Engineer: What surface does this nanobody cover on its target, the phosphopantetheine-binding protein from Nocardia terpenica?

Analyst: A mostly helical patch where leucines and a phenylalanine lie beside serines and arginines. The structures and outcomes here all come from a prediction model, with no binding measured.

Engineer: Here are the sequences, numbered straight along each chain rather than by an antibody scheme.

Target: MTAEPSPRQEPSAPSRSELLAMVADQLGRAPSELDPEANLLTEGLESLQMLRLVTRWRRSGLNVSFSVLAREQSVVAWERHLRAVAEESAS

Starting nanobody: QVQLQESGGGLVQAGGSLRLSCAASGSISNLLVVGWYRQAPGKQRELVAHSILGDITNYADSVKGRFTISRDNAKNTVYLQMNSLKPEDTAVYYCNAYEWRSPTVLAQYWGQGTQVTVSS

A model of the two together, with the target as the first chain:
């Protein structure tokens, strides 16, 4: 059996479930209570919480665009953007 | 560097209105998030409203429908229109803004505050 690779230099986007957990934690809810398509602004996500997540992802090597996230505030839209920027970093 | 200065506070009767202003000494066009916090005596500072990218707004549940945040980029000023004021809105109101100084460094700016007192 081969060992799993060690991705020390490649930034990886959070999975759908990891992203739901991160956002739900900011909102003080269980991830199962959060609709991936719901508007996060309406769900009560504050701008500072969003800025902190963007900063965290940027520090992990993802070239996250705050403008893109701010204009489409849902877990589904954020997952799409994070995945796209992770693929760009790999090239 | 951005310096923020609030004005427009004062004493007002319950049900009344006030308009707060936050003048910036530098350009606000690069401030992605600008907003208002308030702090009542003995309480922690709490979010009132944020303006994101100039056209996205977020409000605390306690002020929705009564308060409106807006920006005037030409005047480098952010406003908070406060209607239907209640005694529980009594607090010092602070202007707040964020910008990235670099892709991974978030800068935060605060004004000195303006007192709003709502009497019954």
């Amino acid at each position: 059996m081969t060992a799993e690779p060690s991705p020390r230099q490649e930034p990886s986007a959070p999975s759908r479930s990891e992203l739901l957990a991160m956002v739900a934690d900011q909102l003080g809810r269980a991830p199962s209570e959060l609709d991936p398509e719901a508007n996060l602004l309406t769900e009560g996500l504050e701008s500072l919480q969003m800025l902190r997540l963007v900063t965290r992802w940027r520090r992990s090597g993802l070239n996250v665009s705050f403008s893109v996230l701010a204009r489409e505030q849902s877990v589904v839209a954020w997952e799409r953007h994070l995945r796209a920027v992770a693929e760009e970093s790999a090239s | 560097q951005v310096q923020l200065q609030e004005s427009g506070g004062g004493l007002v009767q319950a049900g009344g209105s006030l308009r707060l202003s936050c003048a910036a000494s530098g350009s606000i066009s690069n401030l992605l998030v600008v907003g208002w916090y308030r702090q009542a005596p003995g309480k922690q500072r709490e979010l009132v409203a944020h303006s994101i990218l100039g056209d996205i707004t977020n409000y605390a549940d306690s002020v929705k429908g009564r308060f409106t945040i807006s920006r005037d980029n030409a005047k480098n000023t952010v406003y908070l229109q406060m209607n239907s004021l209640k005694p529980e809105d009594t607090a010092v109101y602070y202007c707040n803004a964020y910008e990235w100084r670099s892709p991974t460094v978030l800068a935060q700016y605060w004004g000195q505050g303006t007192q709003v007192t709502v009497s019954s």

The first design is V33I+T104D. What do those residues touch?

Analyst: Binder V33, in CDR1, rests against target S47 and F66. Binder T104, in CDR3, lies along target R58 and R59, with a backbone hydrogen bond to R59. The pair is predicted to be damaging. No reliable pose emerges, so neither substitution can be singled out, and the starting nanobody remains the working design.

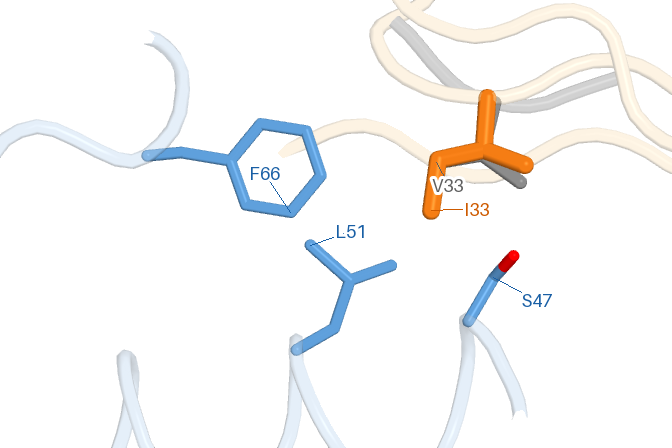
V33I near target S47, L51 and F66, with the old side chain gray, the new one orange and target residues blue. Here and below, any dashes link polar atoms that lie close in one sampled model; the text follows the consensus of the predictions, so the two can differ.

Engineer: What about Y98L?

Analyst: Binder Y98, in CDR3, sits against target L48 and L51. The substitution is predicted to be tolerated, with about the same result. Leucine keeps both neighbors and adds target S47, while other contacts come and go. Hydrophobic contact seems to matter more here than the aromatic ring. The working design keeps tyrosine.

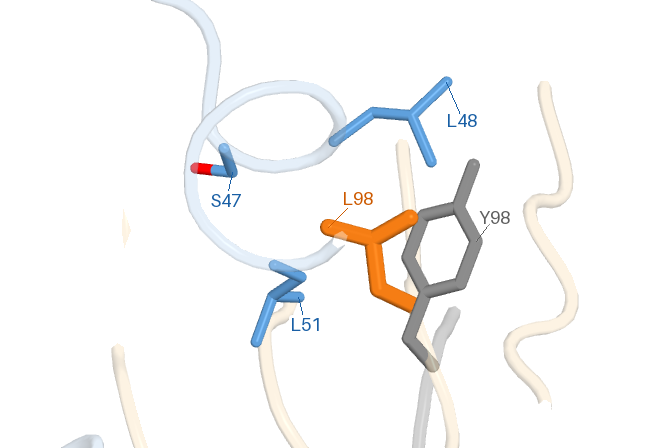
Y98L with target S47, L48 and L51.

Engineer: And V33I+I52D?

Analyst: Binder V33 touches target S47 and F66, and binder I52, in CDR2, also meets F66. This design is predicted to weaken binding, and it has no dependable pose. Burying a carboxylate beside a phenylalanine could be costly, but V33I may contribute too. Neither is kept.

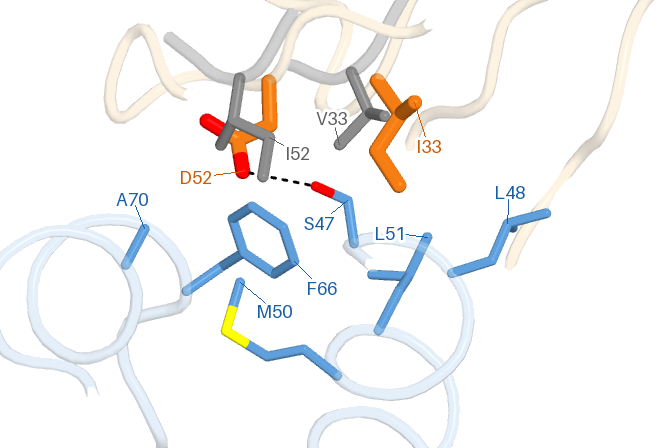
V33I+I52D among target S47, L48, M50, L51, F66 and A70.

Engineer: How does W100F fare?

Analyst: Binder W100, in CDR3, lies against target L51, V54 and R58. The substitution is predicted to be advantageous and enters the working design. Phenylalanine touches the same residues, so the contacts alone don't explain the gain. The smaller ring may simply fit more comfortably.

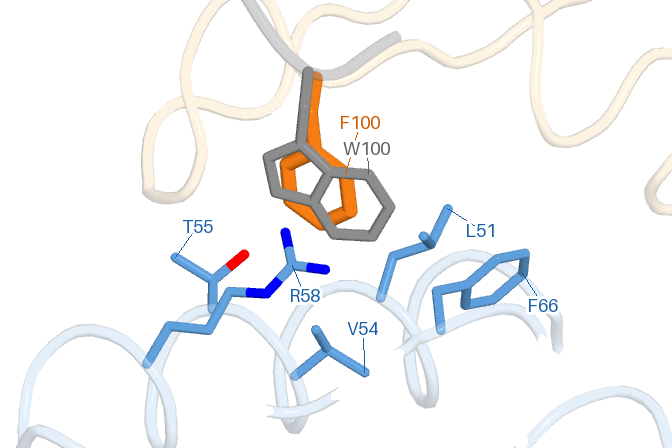
W100F with target L51, V54, T55, R58 and F66.

Engineer: Next is N30S+L32E, both in CDR1.

Analyst: Binder N30 has no lasting contact with the target, while binder L32 leans on target F66. Together the substitutions are predicted to strengthen binding, and both are carried forward. S30 still makes no steady contact, and E32 still meets F66, perhaps through its methylene groups. Binder I52 gains target A70 and binder F100 gains target T55, although binder D55 loses its salt bridge to target R71 and binder L53 draws away from target F66 and S67. A small resettling may help, but neither substitution can take the credit alone.

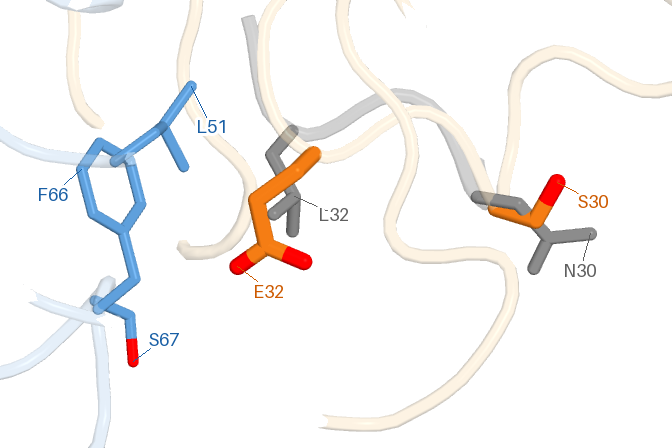
N30S+L32E, with target L51, F66 and S67 drawn.

Engineer: What does V33I do by itself?

Analyst: Binder V33 is still against target S47 and F66. The substitution is predicted to be severely damaging, so valine stays. Isoleucine additionally reaches target L51, but binder H50 loses its hydrogen bond to S47, and binder N58 loses target L41. The extra carbon probably wedges a tight spot apart. It may also have hurt the earlier pairs containing V33I.

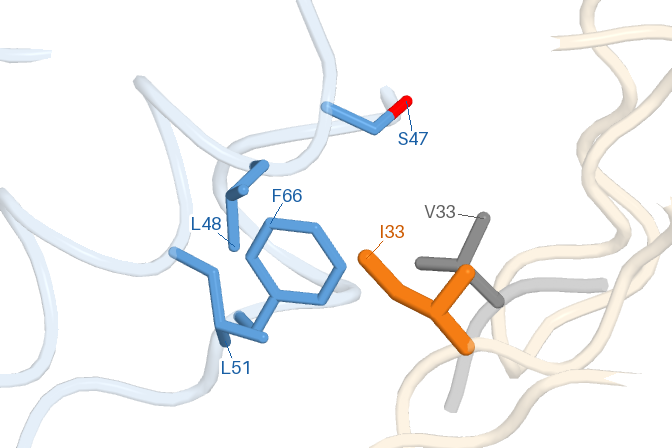
V33I with target S47, L48, L51 and F66.

Engineer: And Y98L+L106I?

Analyst: Binder Y98 covers target L48 and L51, and binder L106, also in CDR3, touches L51. This combination is predicted to be advantageous, and the working design takes both. L98 adds target S47, I106 extends to target R52 and T55, and binder F100 now reaches target F66. CDR3 appears to fit the helical surface more fully. Y98L alone was neutral, which hints at a role for L106I, but that was on an earlier background, and the two may cooperate.

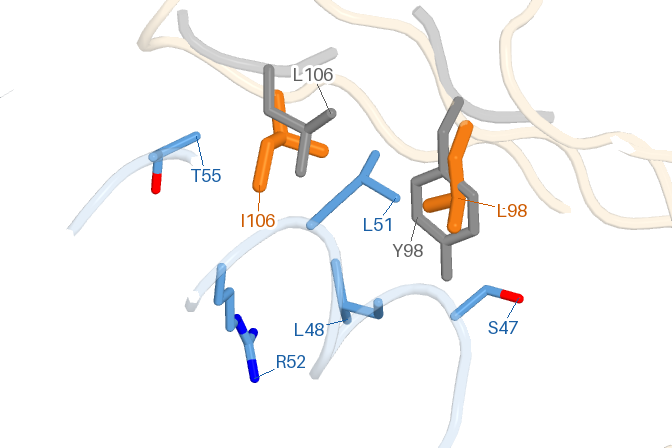
Y98L+L106I with target S47, L48, L51, R52 and T55.

Engineer: What happens with I56G?

Analyst: Binder I56, in CDR2, rests on target A70 and R71. Binding is predicted to weaken sharply, and isoleucine is retained. Glycine holds no steady contact. The binder's framework residues Y37 and L47 pick up contacts, while its V33, N58 and F100 lose some. The isoleucine probably braces this edge of the interface.

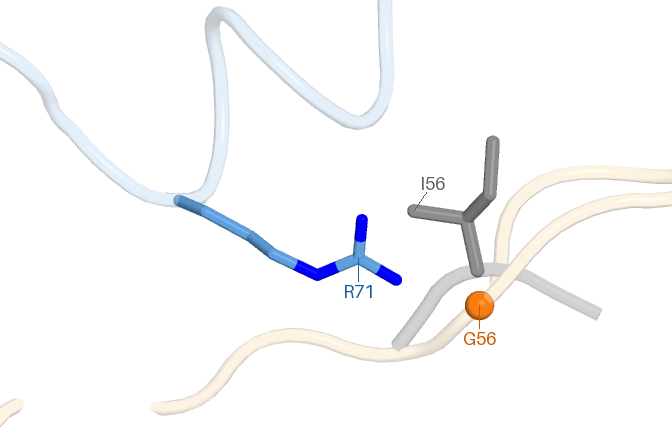
I56G near target R71, with the old binder laid onto the new pose.

Engineer: How about L53E+P103L?

Analyst: Binder L53, in CDR2, only grazes target S67. Binder P103, in CDR3, makes a backbone hydrogen bond to target R58. The design is predicted to be highly damaging and is set aside. The model finds no convincing pose. Losing proline's rigidity might unsettle CDR3, though the new charge at binder position 53 could also matter.

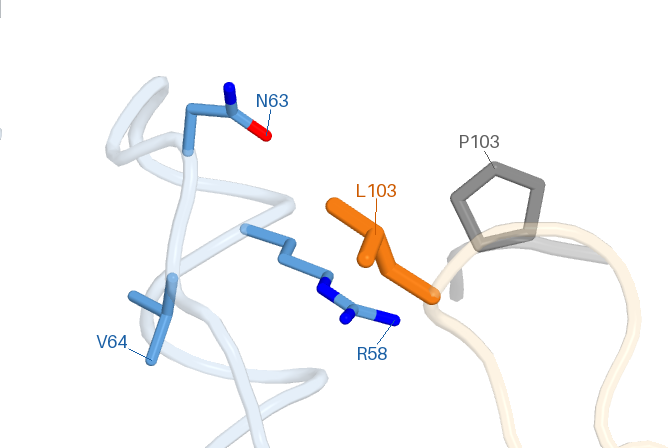
P103L near target R58, N63 and V64, with the variant laid onto the earlier design's pose.

Engineer: What about I52W?

Analyst: Binder I52 contacts target F66 and A70. The substitution is predicted to weaken binding, so it is not adopted. Tryptophan keeps those neighbors and adds target S47 and M50, which leaves the decline unexplained by contacts. The large ring may crowd a space that suits isoleucine.

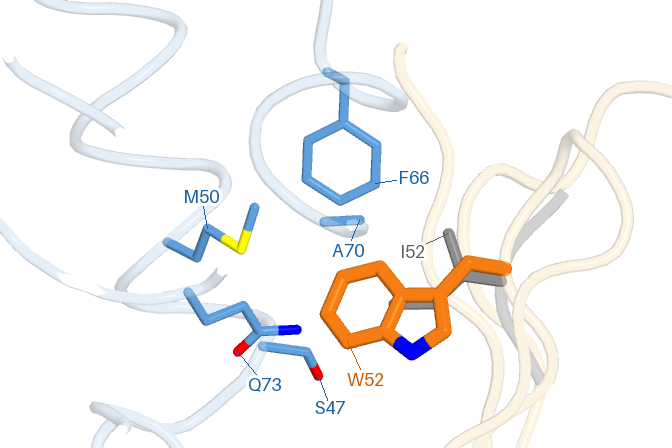
I52W with target S47, M50, F66, A70 and Q73.

Engineer: And L98R?

Analyst: Binder L98 nestles against target S47, L48 and L51. Arginine there is predicted to be very damaging, with no trustworthy pose, and leucine stays. Tyrosine and leucine both offer a hydrophobic surface, whereas arginine would likely bury a charge against the target's leucines.

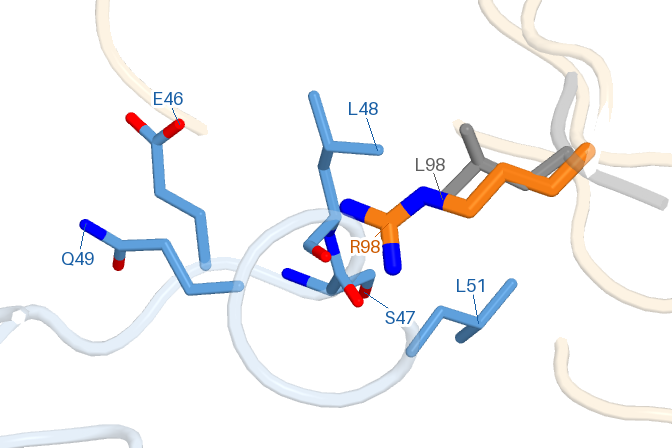
L98R near target E46, S47, L48, Q49 and L51, with the variant laid onto the earlier design's pose.

Engineer: What does P103Y do?

Analyst: Binder P103 holds target R58 through its backbone. This substitution is predicted to weaken binding greatly and is dropped. Tyrosine touches target V54 and R58, and the backbone hydrogen bond goes to target T55 instead. The pose shifts, and despite new contacts elsewhere, binder E32, V33 and F100 lose target F66, S47 and V54, respectively. Proline probably sets the loop shape that keeps these aligned.

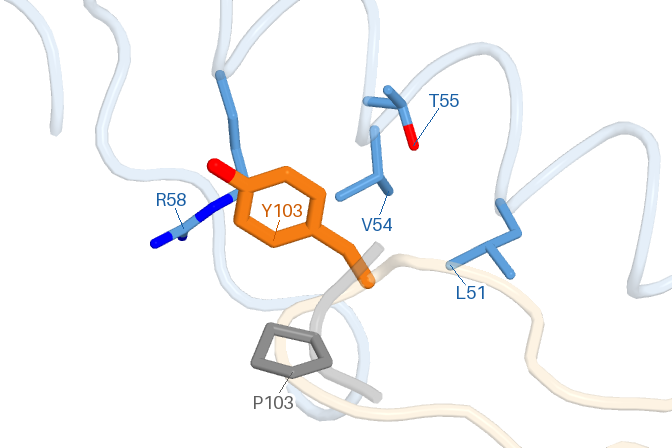
P103Y with target L51, V54, T55 and R58, with the old binder laid onto the new pose.

Engineer: Next comes H50Y+F100M.

Analyst: Binder H50, in CDR2, hydrogen-bonds to target S47, and binder F100 spans target L51, V54, T55, R58 and F66. The pair is predicted to be damaging, so the working design is unchanged. Y50 bonds to target Q73 instead, and M100 retains only L51. Either the lost serine bond or the lost ring could be responsible.

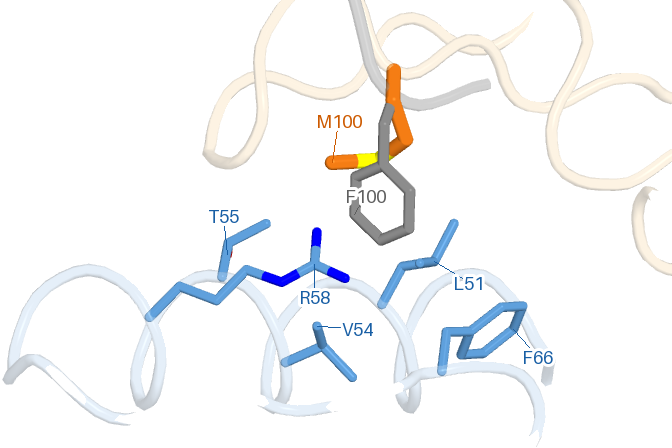
F100M with target L51, V54, T55, R58 and F66.

Engineer: How does V33A+I56E fare?

Analyst: Binder V33 meets target S47 and F66, while binder I56 meets target A70 and R71. The design is predicted to weaken binding substantially, and neither substitution is kept. The nanobody adopts a different pose, with A33 against target L51 and E56 hydrogen-bonded to target S65 rather than paired with R71. Giving up hydrophobic surface at both positions plausibly frees it to move, but their effects can't be separated.

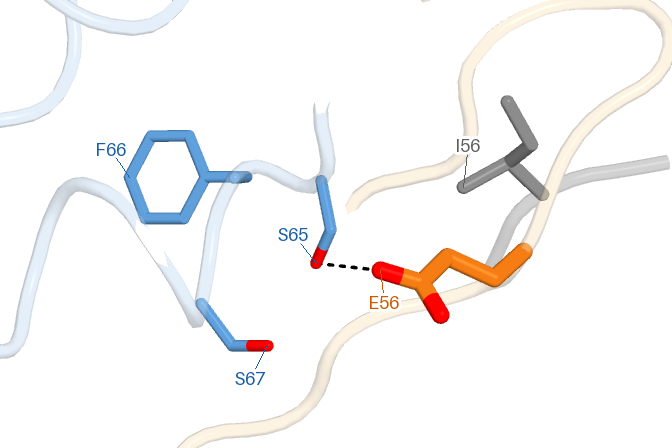
I56E with target S65, F66 and S67, with the old binder laid onto the new pose.

Engineer: And G54Y+P103D?

Analyst: Both old residues make backbone hydrogen bonds, binder G54 in CDR2 to target R71 and binder P103 to target R58. The combination is predicted to be severely damaging and is discarded. No credible pose appears. Glycine and proline each favor distinctive backbone shapes, so either loop might be distorted.

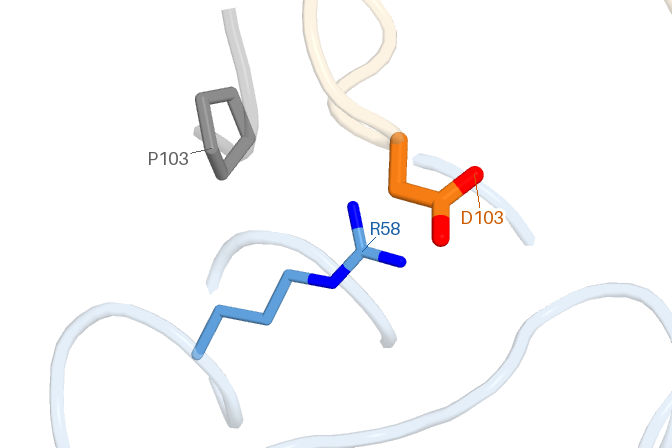
P103D near target R58, with the variant laid onto the earlier design's pose.

Engineer: What about I52L+F100I?

Analyst: Binder I52 touches target F66 and A70, and binder F100 stretches from target L51 across V54, T55 and R58 to F66. A large loss of binding is predicted, and both old residues stay. L52 keeps only F66, and I100 only L51. Binder P103 and T104 also lose their backbone bonds to target R58 and R59. As with methionine, this suggests that an aromatic ring at position 100 supports CDR3, though both cases include a second substitution.

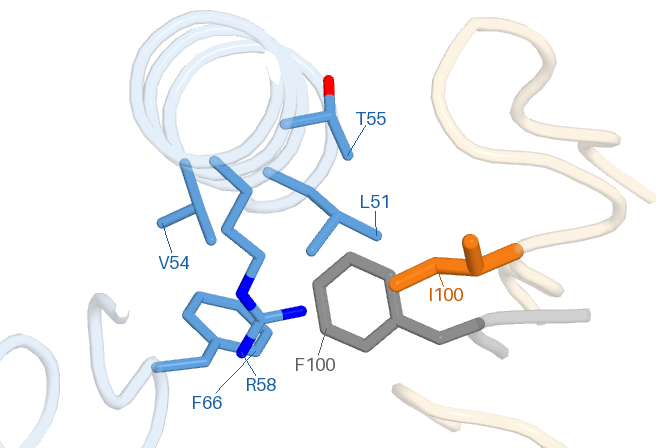
F100I with target L51, V54, T55, R58 and F66.

Engineer: And T104R?

Analyst: Binder T104 lies along target R58 and R59, bonding to R59 through its backbone. The substitution is predicted to be damaging, so threonine remains. R104 keeps the bond and the contact with R59 but loses R58, and binder F100 loses target F66. A long, positive side chain probably sits poorly beside the target's arginines.

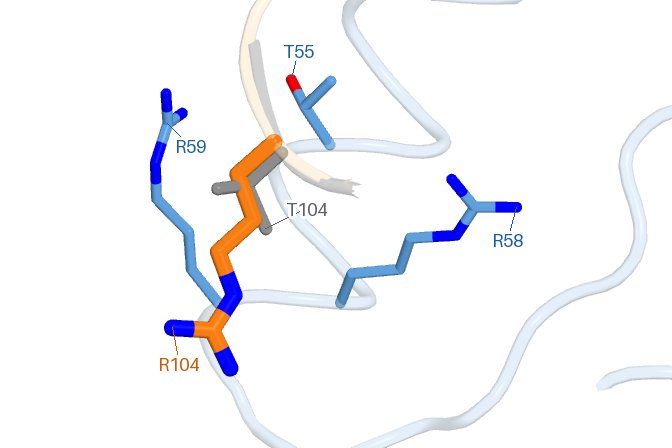
T104R with target T55, R58 and R59.

Engineer: Which design is best overall?

Analyst: The working design, carrying N30S+L32E+Y98L+W100F+L106I. It is predicted to bind far better than the starting nanobody, and its interface is modelled with confidence.

Final nanobody: QVQLQESGGGLVQAGGSLRLSCAASGSISSLEVVGWYRQAPGKQRELVAHSILGDITNYADSVKGRFTISRDNAKNTVYLQMNSLKPEDTAVYYCNALEFRSPTVIAQYWGQGTQVTVSS

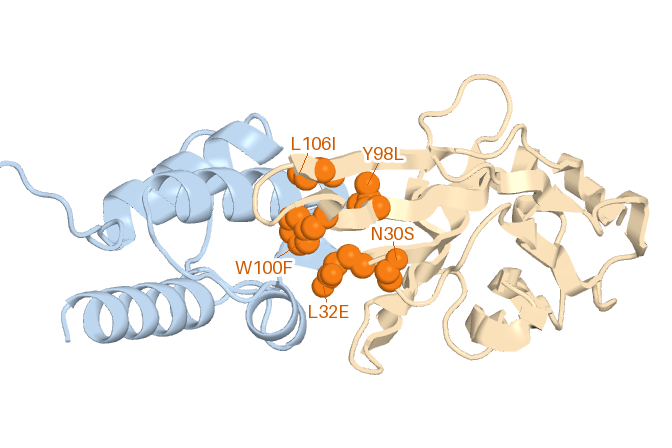
The whole final complex, with the target pale blue, the binder pale orange and side chains that differ from the start as orange spheres.

Engineer: So what does this target want from a binder?

Analyst: The predictions favor closely fitted hydrophobic side chains around target L48, L51, V54 and F66. In the binder's CDR3, that means an uncharged hydrophobe at 98, phenylalanine at 100 and, at least alongside L98, isoleucine at 106. They also favor binder V33 and I52 against target F66, and binder I56 against target A70 and R71.

Around that core, the favored design keeps binder P103 and T104 for backbone bonds to target R58 and R59. It also has binder H50 bonded to target S47, binder G54 to target R71 and binder R45 paired with target E46, though these are not examined singly.

The predictions argue against extra bulk at binder positions 33 and 52, arginine at 98 or 104, removing the side chain at 56 and replacing the proline at 103. Added contacts alone are a poor guide, since larger side chains can touch more of this target and still weaken predicted binding.